Scientist: A glutamine stands out among the largely hydrophobic strand residues at this site on WD repeat-containing protein 92, our target. The binder is an 89-residue minibinder.

Target sequence: MIRFCSIHIQEAHKSTIWQVRHLPQNRDIFMTAGGAGNLHLWKYEYPAQRSKKDSDEVDMGVAGTVTLLQNVTLSTQPIASLDWSPDKQGLCVCSAFDQSVRVLIVTKLNRV

Starting binder: VEITVFTFRPNRDTRRLEIDVRVYGDDGELIRERRYELPLDVGDPPLAFAIDPDGNILVFARDGDSLYVWIFRLDDDGNIASVSFRRVN

Modelled complex:
């Protein structure tokens, strides 16, 4: 669901706003929004071997990895909002405190 | 992956809606940048942005009691394929 954005006077004066938004079509892919106006696109990958068998524990999980797919600097101001479209894969609406609204389209997601 | 970033900036001094389109390639390099300007002949700057179910970018602007929308249709590569402008109400 994409929301309408209304730009208002800055309400967050003191701290960096960090947001995490998973791609609705693939929860292993997610975007993070930074206080420096940058976005990072990540992929979580499960390890090829899920557990080690030398233990009495029922499930000794092996940590997966988080891979950076892309990094984009959009603004010098913090990102105020970030929302993926549930209807079109890779489509994202973003606003920042620089009074601009941005639309991002991530393509070639099938190659990751 | 490739990321296309559309930045919409109303310019009240020039009365234009400025649109910057940047395409970043797989390794994060900027591979293309293109700028567009559309007439901003409405009384107020754009006040809302939306994405419709077909993946079009909608930019709304008001002029008095009338509400207008730019509709940006995107191709499969994320480029602007067409732009239309119409009154909503």

How do they meet?

Colleague: That glutamine is the target's Q70, beside the binder's N-terminus. The binder's first strand pairs backbone to backbone with the target strand running from V101 to T107, and later binder strands cover adjoining hydrophobic residues. Every structure here, and every call on binding, is computed rather than measured. Each variant is built on the best design so far, the incumbent, and its swaps carry forward only if it does better.

Scientist: Where does the N11D/I51P variant land relative to the starting design?

Colleague: On par, by prediction. Binder position 11, in the first strand, has no lasting target contact either way. In the fourth strand, proline gives up isoleucine's packing against target V93 and V103, keeps L91 and reaches K88. Binder F49 picks up target V93, which may compensate.

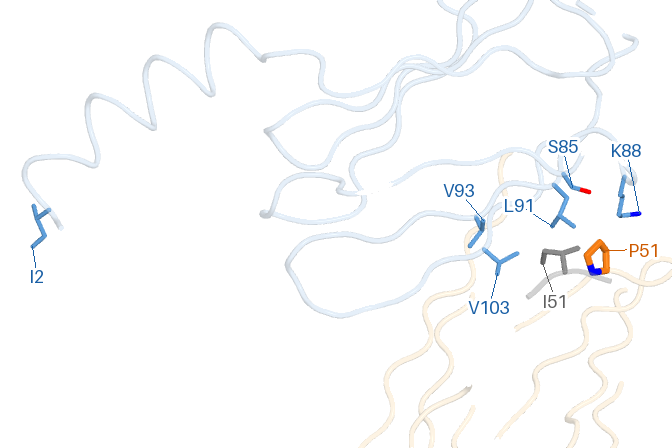
I51P, with the old side chain gray, the new one orange, and target residues including K88, L91, V93 and V103 blue. Dashes in these pictures mark polar contacts in a single prediction; the discussion ignores those that don't recur across predictions.

Scientist: Does V1D/Y24F favour binding or disfavour it?

Colleague: It is predicted to disfavour it heavily. The binder's terminal V1 nestles against target L41, Q70, V106 and L109, whereas aspartate only skims the area. In the second strand, F24 keeps tyrosine's contact with target V72 and adds a backbone hydrogen bond to Q70. A charge on a greasy patch is the likelier culprit, though the swaps aren't separated.

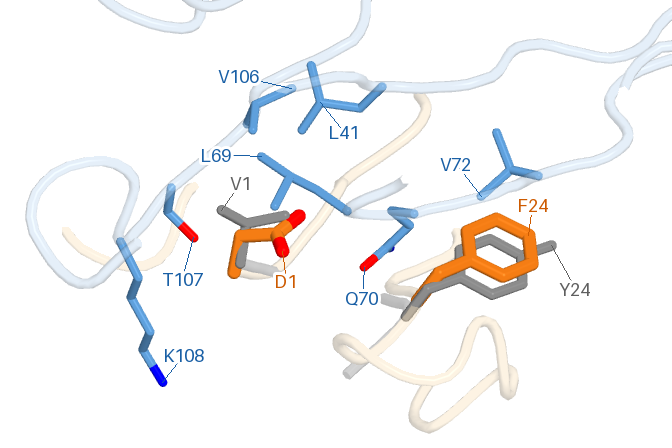
V1D/Y24F with target L41, Q70, V72 and V106.

Scientist: Is the V5W variant a stronger binder?

Colleague: No, it's predicted to be weaker. This first-strand position keeps target L74, R102 and L104 and adds C94, while binder T4 gains target I105. Those contacts don't explain the loss; perhaps tryptophan is too bulky beside the paired strands.

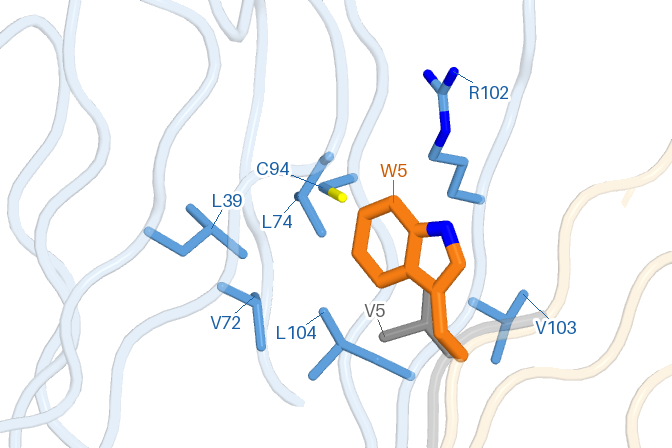
V5W with target L74, C94, R102 and L104.

Scientist: Is the F8M/L47Q variant worse at binding than the incumbent?

Colleague: No, it is modelled as equivalent. Binder F8 makes a backbone hydrogen bond with target V101, while methionine merely brushes S100 and V101. Binder position 47, in the fourth strand, has no steady contact before or after. This end of the pairing seems to tolerate some loosening.

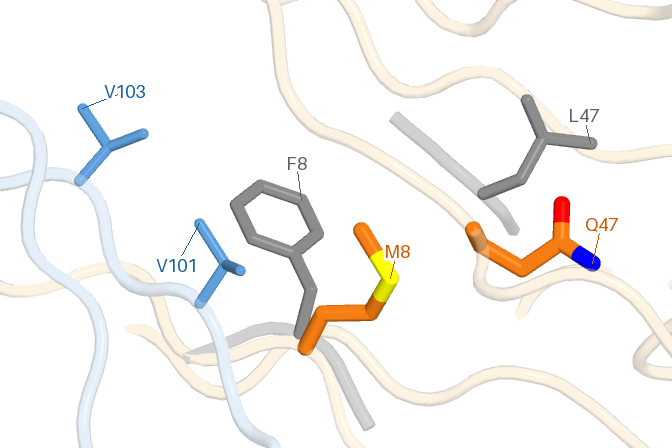
F8M/L47Q with target V101 and V103.

Scientist: Verdict on D27H?

Colleague: Neutral, in the predictions. Either side chain in this binder loop only grazes target Q70, so removing the negative charge probably matters little.

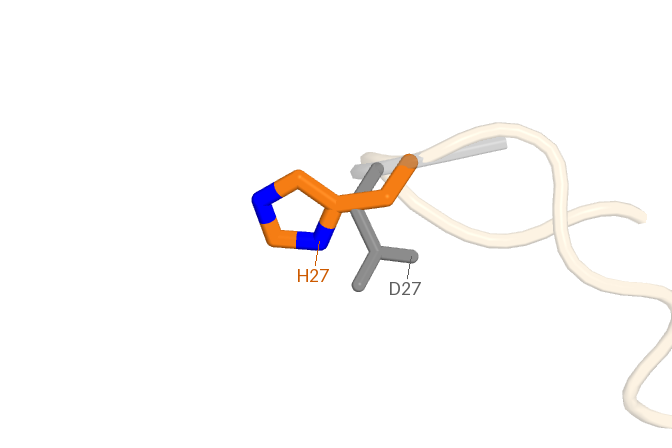
D27H, with no target residue near enough to show.

Scientist: What happens to binding if we go with V1Q/Y24S?

Colleague: Predicted binding gets weaker. Binder Q1 leaves valine's patch for target L69 and V112. Binder S24 gains a backbone hydrogen bond to target Q70 but loses the ring's packing on V72. Either loss of nonpolar contact could be responsible. The starting design remains the incumbent.

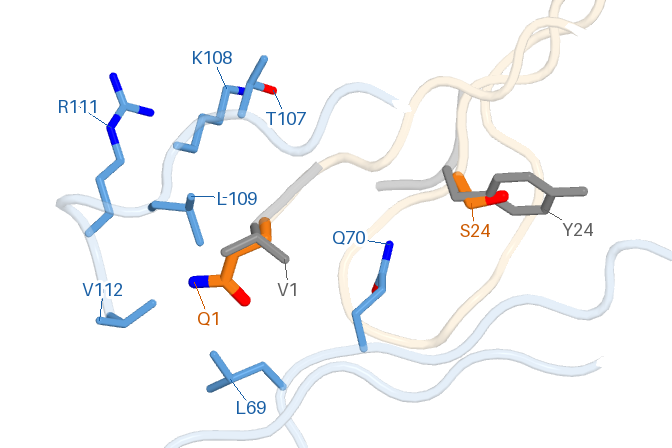
V1Q/Y24S with target L69, Q70, L109 and V112.

Scientist: Where does P53K land relative to the incumbent?

Colleague: Level with it, as computed. A lysine in this binder loop could in principle pair with target D87, but like the proline it hardly makes contact.

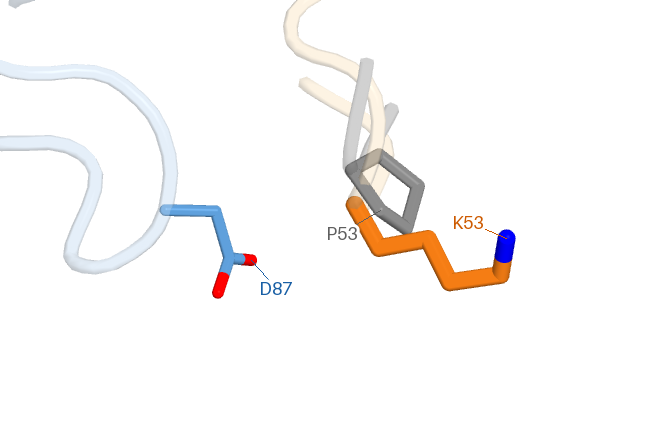
P53K with target D87.

Scientist: Does I3L/G28S favour binding or disfavour it?

Colleague: Favours it, by prediction, so this becomes the incumbent. In the first strand, leucine keeps target Q70 and V72 while letting go of L104 and V106. In the loop, glycine scarcely reaches target Q70, but serine hydrogen bonds to it and to the backbone of N71, and rests against N71 too. Satisfying those polar groups plausibly helps, although neither swap is tested alone.

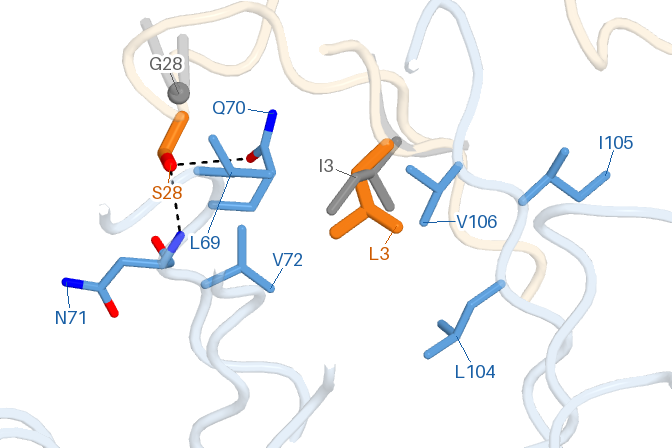
I3L/G28S with target Q70, N71, V72, L104 and V106.

Scientist: Is the F6V/D77E variant a stronger binder?

Colleague: No, it's expected to bind about as well. Valine preserves the first strand's backbone bond to target V103 but loses the ring's packing on V103 and I105. Binder F8 also slips off target V103, while binder T4 gains I105. Binder loop position 77 has no persistent contact either way. The ring at position 6 appears dispensable.

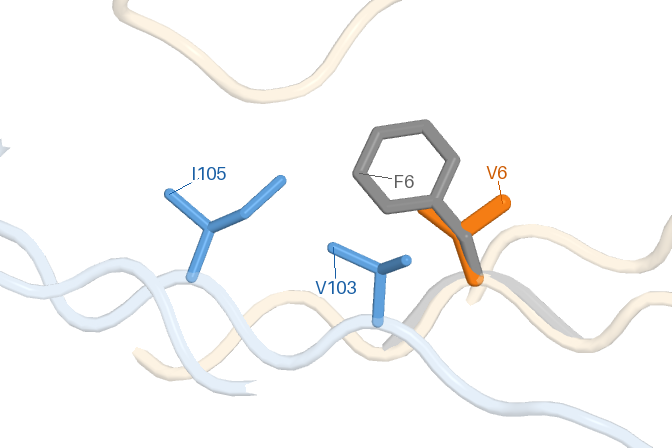
F6V with target V103 and I105.

Scientist: Is the L3Q variant worse at binding than the incumbent?

Colleague: Yes, it is predicted to be worse. Leucine lies against target Q70 and V72; glutamine instead hydrogen bonds to Q70 and leans on L104 and V106. Meanwhile binder S28 loses its own bond to Q70. The amide may compete with that serine, and a polar group is costly to bury among hydrophobic neighbours.

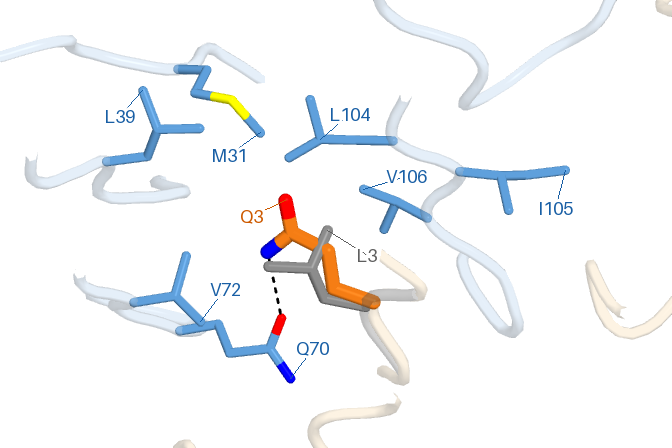
L3Q with target Q70, V72, L104 and V106.

Scientist: Verdict on R12D?

Colleague: Computed to be neutral. Neither residue in this binder loop holds a contact with the target, which is probably why reversing the charge goes unnoticed.

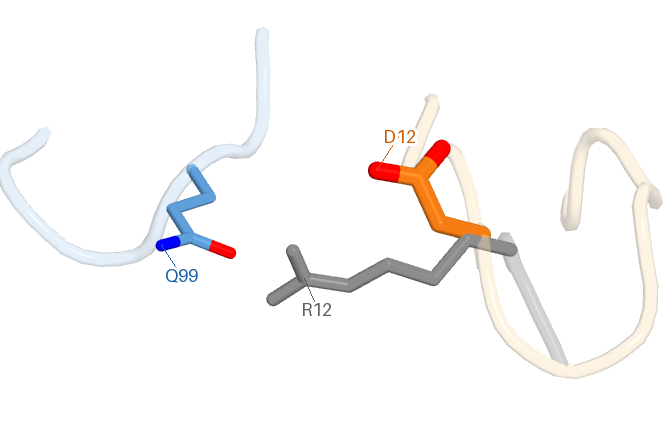
R12D with target Q99.

Scientist: What happens to binding with T4I/G78N?

Colleague: It improves in the predictions, and both swaps join the incumbent. Binder position 4 keeps its backbone bond to target I105, and loop residue N78 now settles against I105, which glycine barely reaches. Binder F49 gains target V93 and V103 as binder F8 loses V103. Better coverage of I105 could explain it, as could isoleucine's liking for strands; the credit can't be divided.

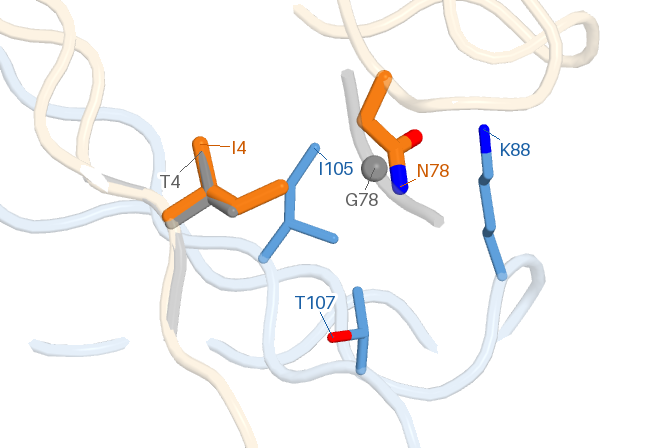
T4I/G78N with target K88, I105 and T107.

Scientist: Where does P46V land against that incumbent?

Colleague: On par, as modelled. Neither proline nor valine at this binder loop position steadily engages the target.

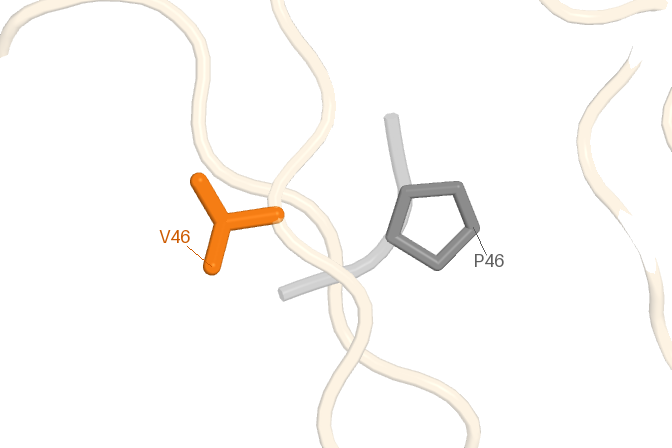
P46V, with the old binder laid onto the new pose and no target residue near enough to show.

Scientist: Does F49V favour binding or disfavour it?

Colleague: It is predicted to favour it, and the swap carries forward. In the fourth strand, phenylalanine touches target V93, V101 and V103; valine keeps V93 and V101, and binder I51 gains target C92 and V93. This swap comes alone, so it earns the credit. A compact, strand-friendly side chain may let the sheet sit more comfortably against the target.

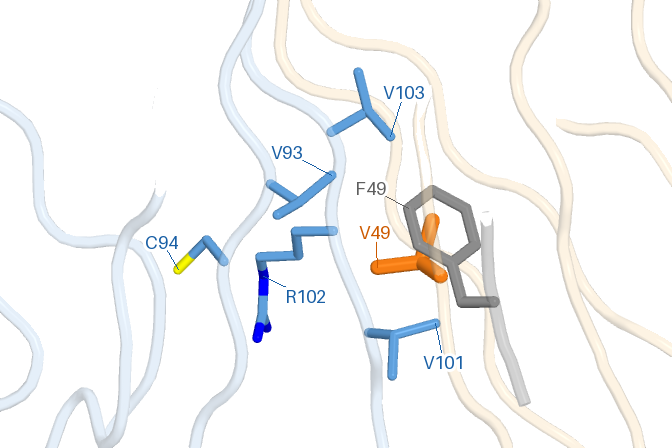
F49V with target V93, V101 and V103.

Scientist: Is the E2Q/F6L variant a stronger binder?

Colleague: No, predicted binding is about the same. Binder Q2 loses the salt bridge to target K108 but still lies against it. Binder L6 keeps packing on target I105, now joined by binder I4, though not on V103. Both swapped positions retain their backbone bonds, which may be what counts.

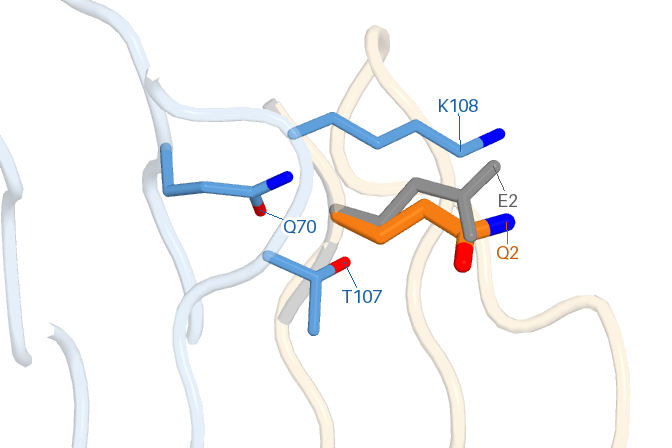
E2Q with target Q70, T107 and K108.

Scientist: Is the F8S/Y24R variant worse at binding than the incumbent?

Colleague: Yes, far worse, by prediction. Serine keeps the backbone pairing with target V101 and adds a hydrogen bond there, but the ring's packing disappears. Binder L47 also loses target V101, and binder I51 loses C92. Arginine still touches target V72 and gains a backbone bond to Q70, while binder L3 and I4 pick up target L104 and I105, respectively. Since methionine is tolerated at position 8, the trouble may be serine's small, polar character, or else arginine's charge beside V72.

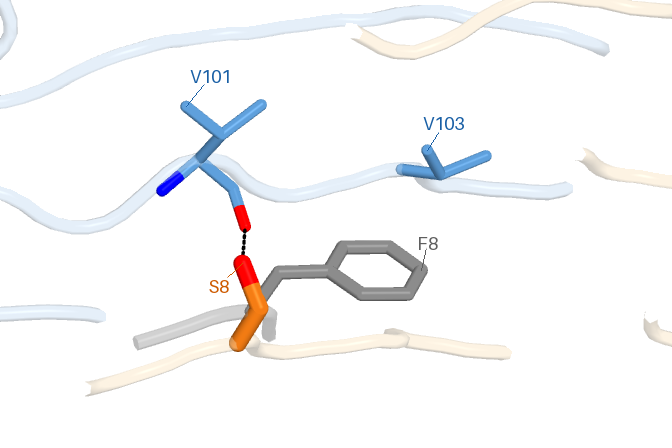
F8S with target V101 and V103.

Scientist: Verdict on E2R?

Colleague: Neutral, as computed. The salt bridge with target K108 gives way to neighbouring positive charges, yet the backbone bond to T107 holds, and binder V1 gains packing on target Q70. Together with E2Q, this suggests the salt bridge contributes little.

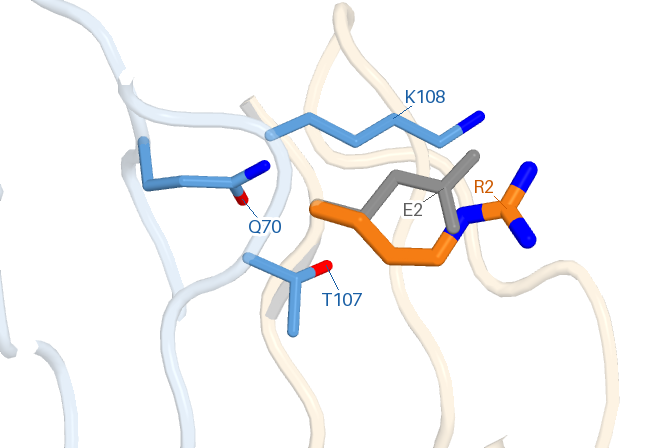
E2R with target Q70, T107 and K108.

Scientist: What happens to binding if we go with I51T/P53K?

Colleague: Nothing really; the prediction is roughly unchanged. Threonine keeps target L91 but drops S85, C92 and V93. Lysine now rests on target D87, which proline only grazes. Binder N78 also hydrogen bonds to target K88, and binder I4 meets I105, so gains may offset losses.

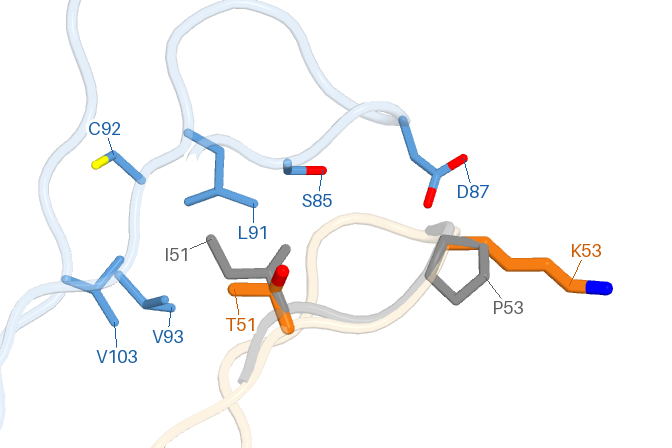
I51T/P53K with target S85, D87, L91, C92 and V93.

Scientist: Which design comes out best overall?

Colleague: The one carrying I3L/T4I/G28S/F49V/G78N. It is predicted to bind far better than the start, with a confidently modelled interface.

Its sequence: VELIVFTFRPNRDTRRLEIDVRVYGDDSELIRERRYELPLDVGDPPLAVAIDPDGNILVFARDGDSLYVWIFRLDDDNNIASVSFRRVN

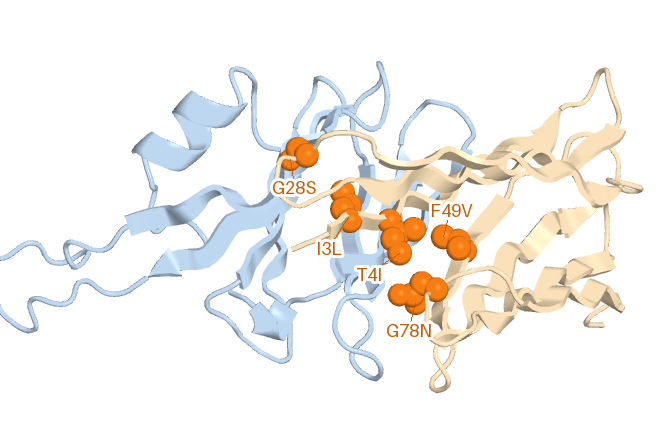
The whole final complex, with the target pale blue, the binder pale orange and side chains that differ from the start as orange spheres.

Scientist: So what does this target want from a binder?

Colleague: The predictions favour a strand whose positions 2, 4, 6 and 8 pair with the backbone of target T107, I105, V103 and V101. Around it they favour modest hydrophobic side chains on the binder: valine at 1 and 5, leucine at 3, and valine over phenylalanine at 49. Position 8 seems to want something sizeable and nonpolar, and Y24 is best left on target V72, though neither is changed alone. Binder S28, bonding to target Q70 and N71, is favoured together with L3, as is N78 with I4 around target I105.

They disfavour tryptophan at binder position 5, glutamine at 3 and, on the evidence of paired swaps, polar residues at 1 or serine at 8 alongside arginine at 24. The side chains at 2, 6 and 51 look forgiving, and swaps at loop positions that stay out of the target's reach bring no predicted gain.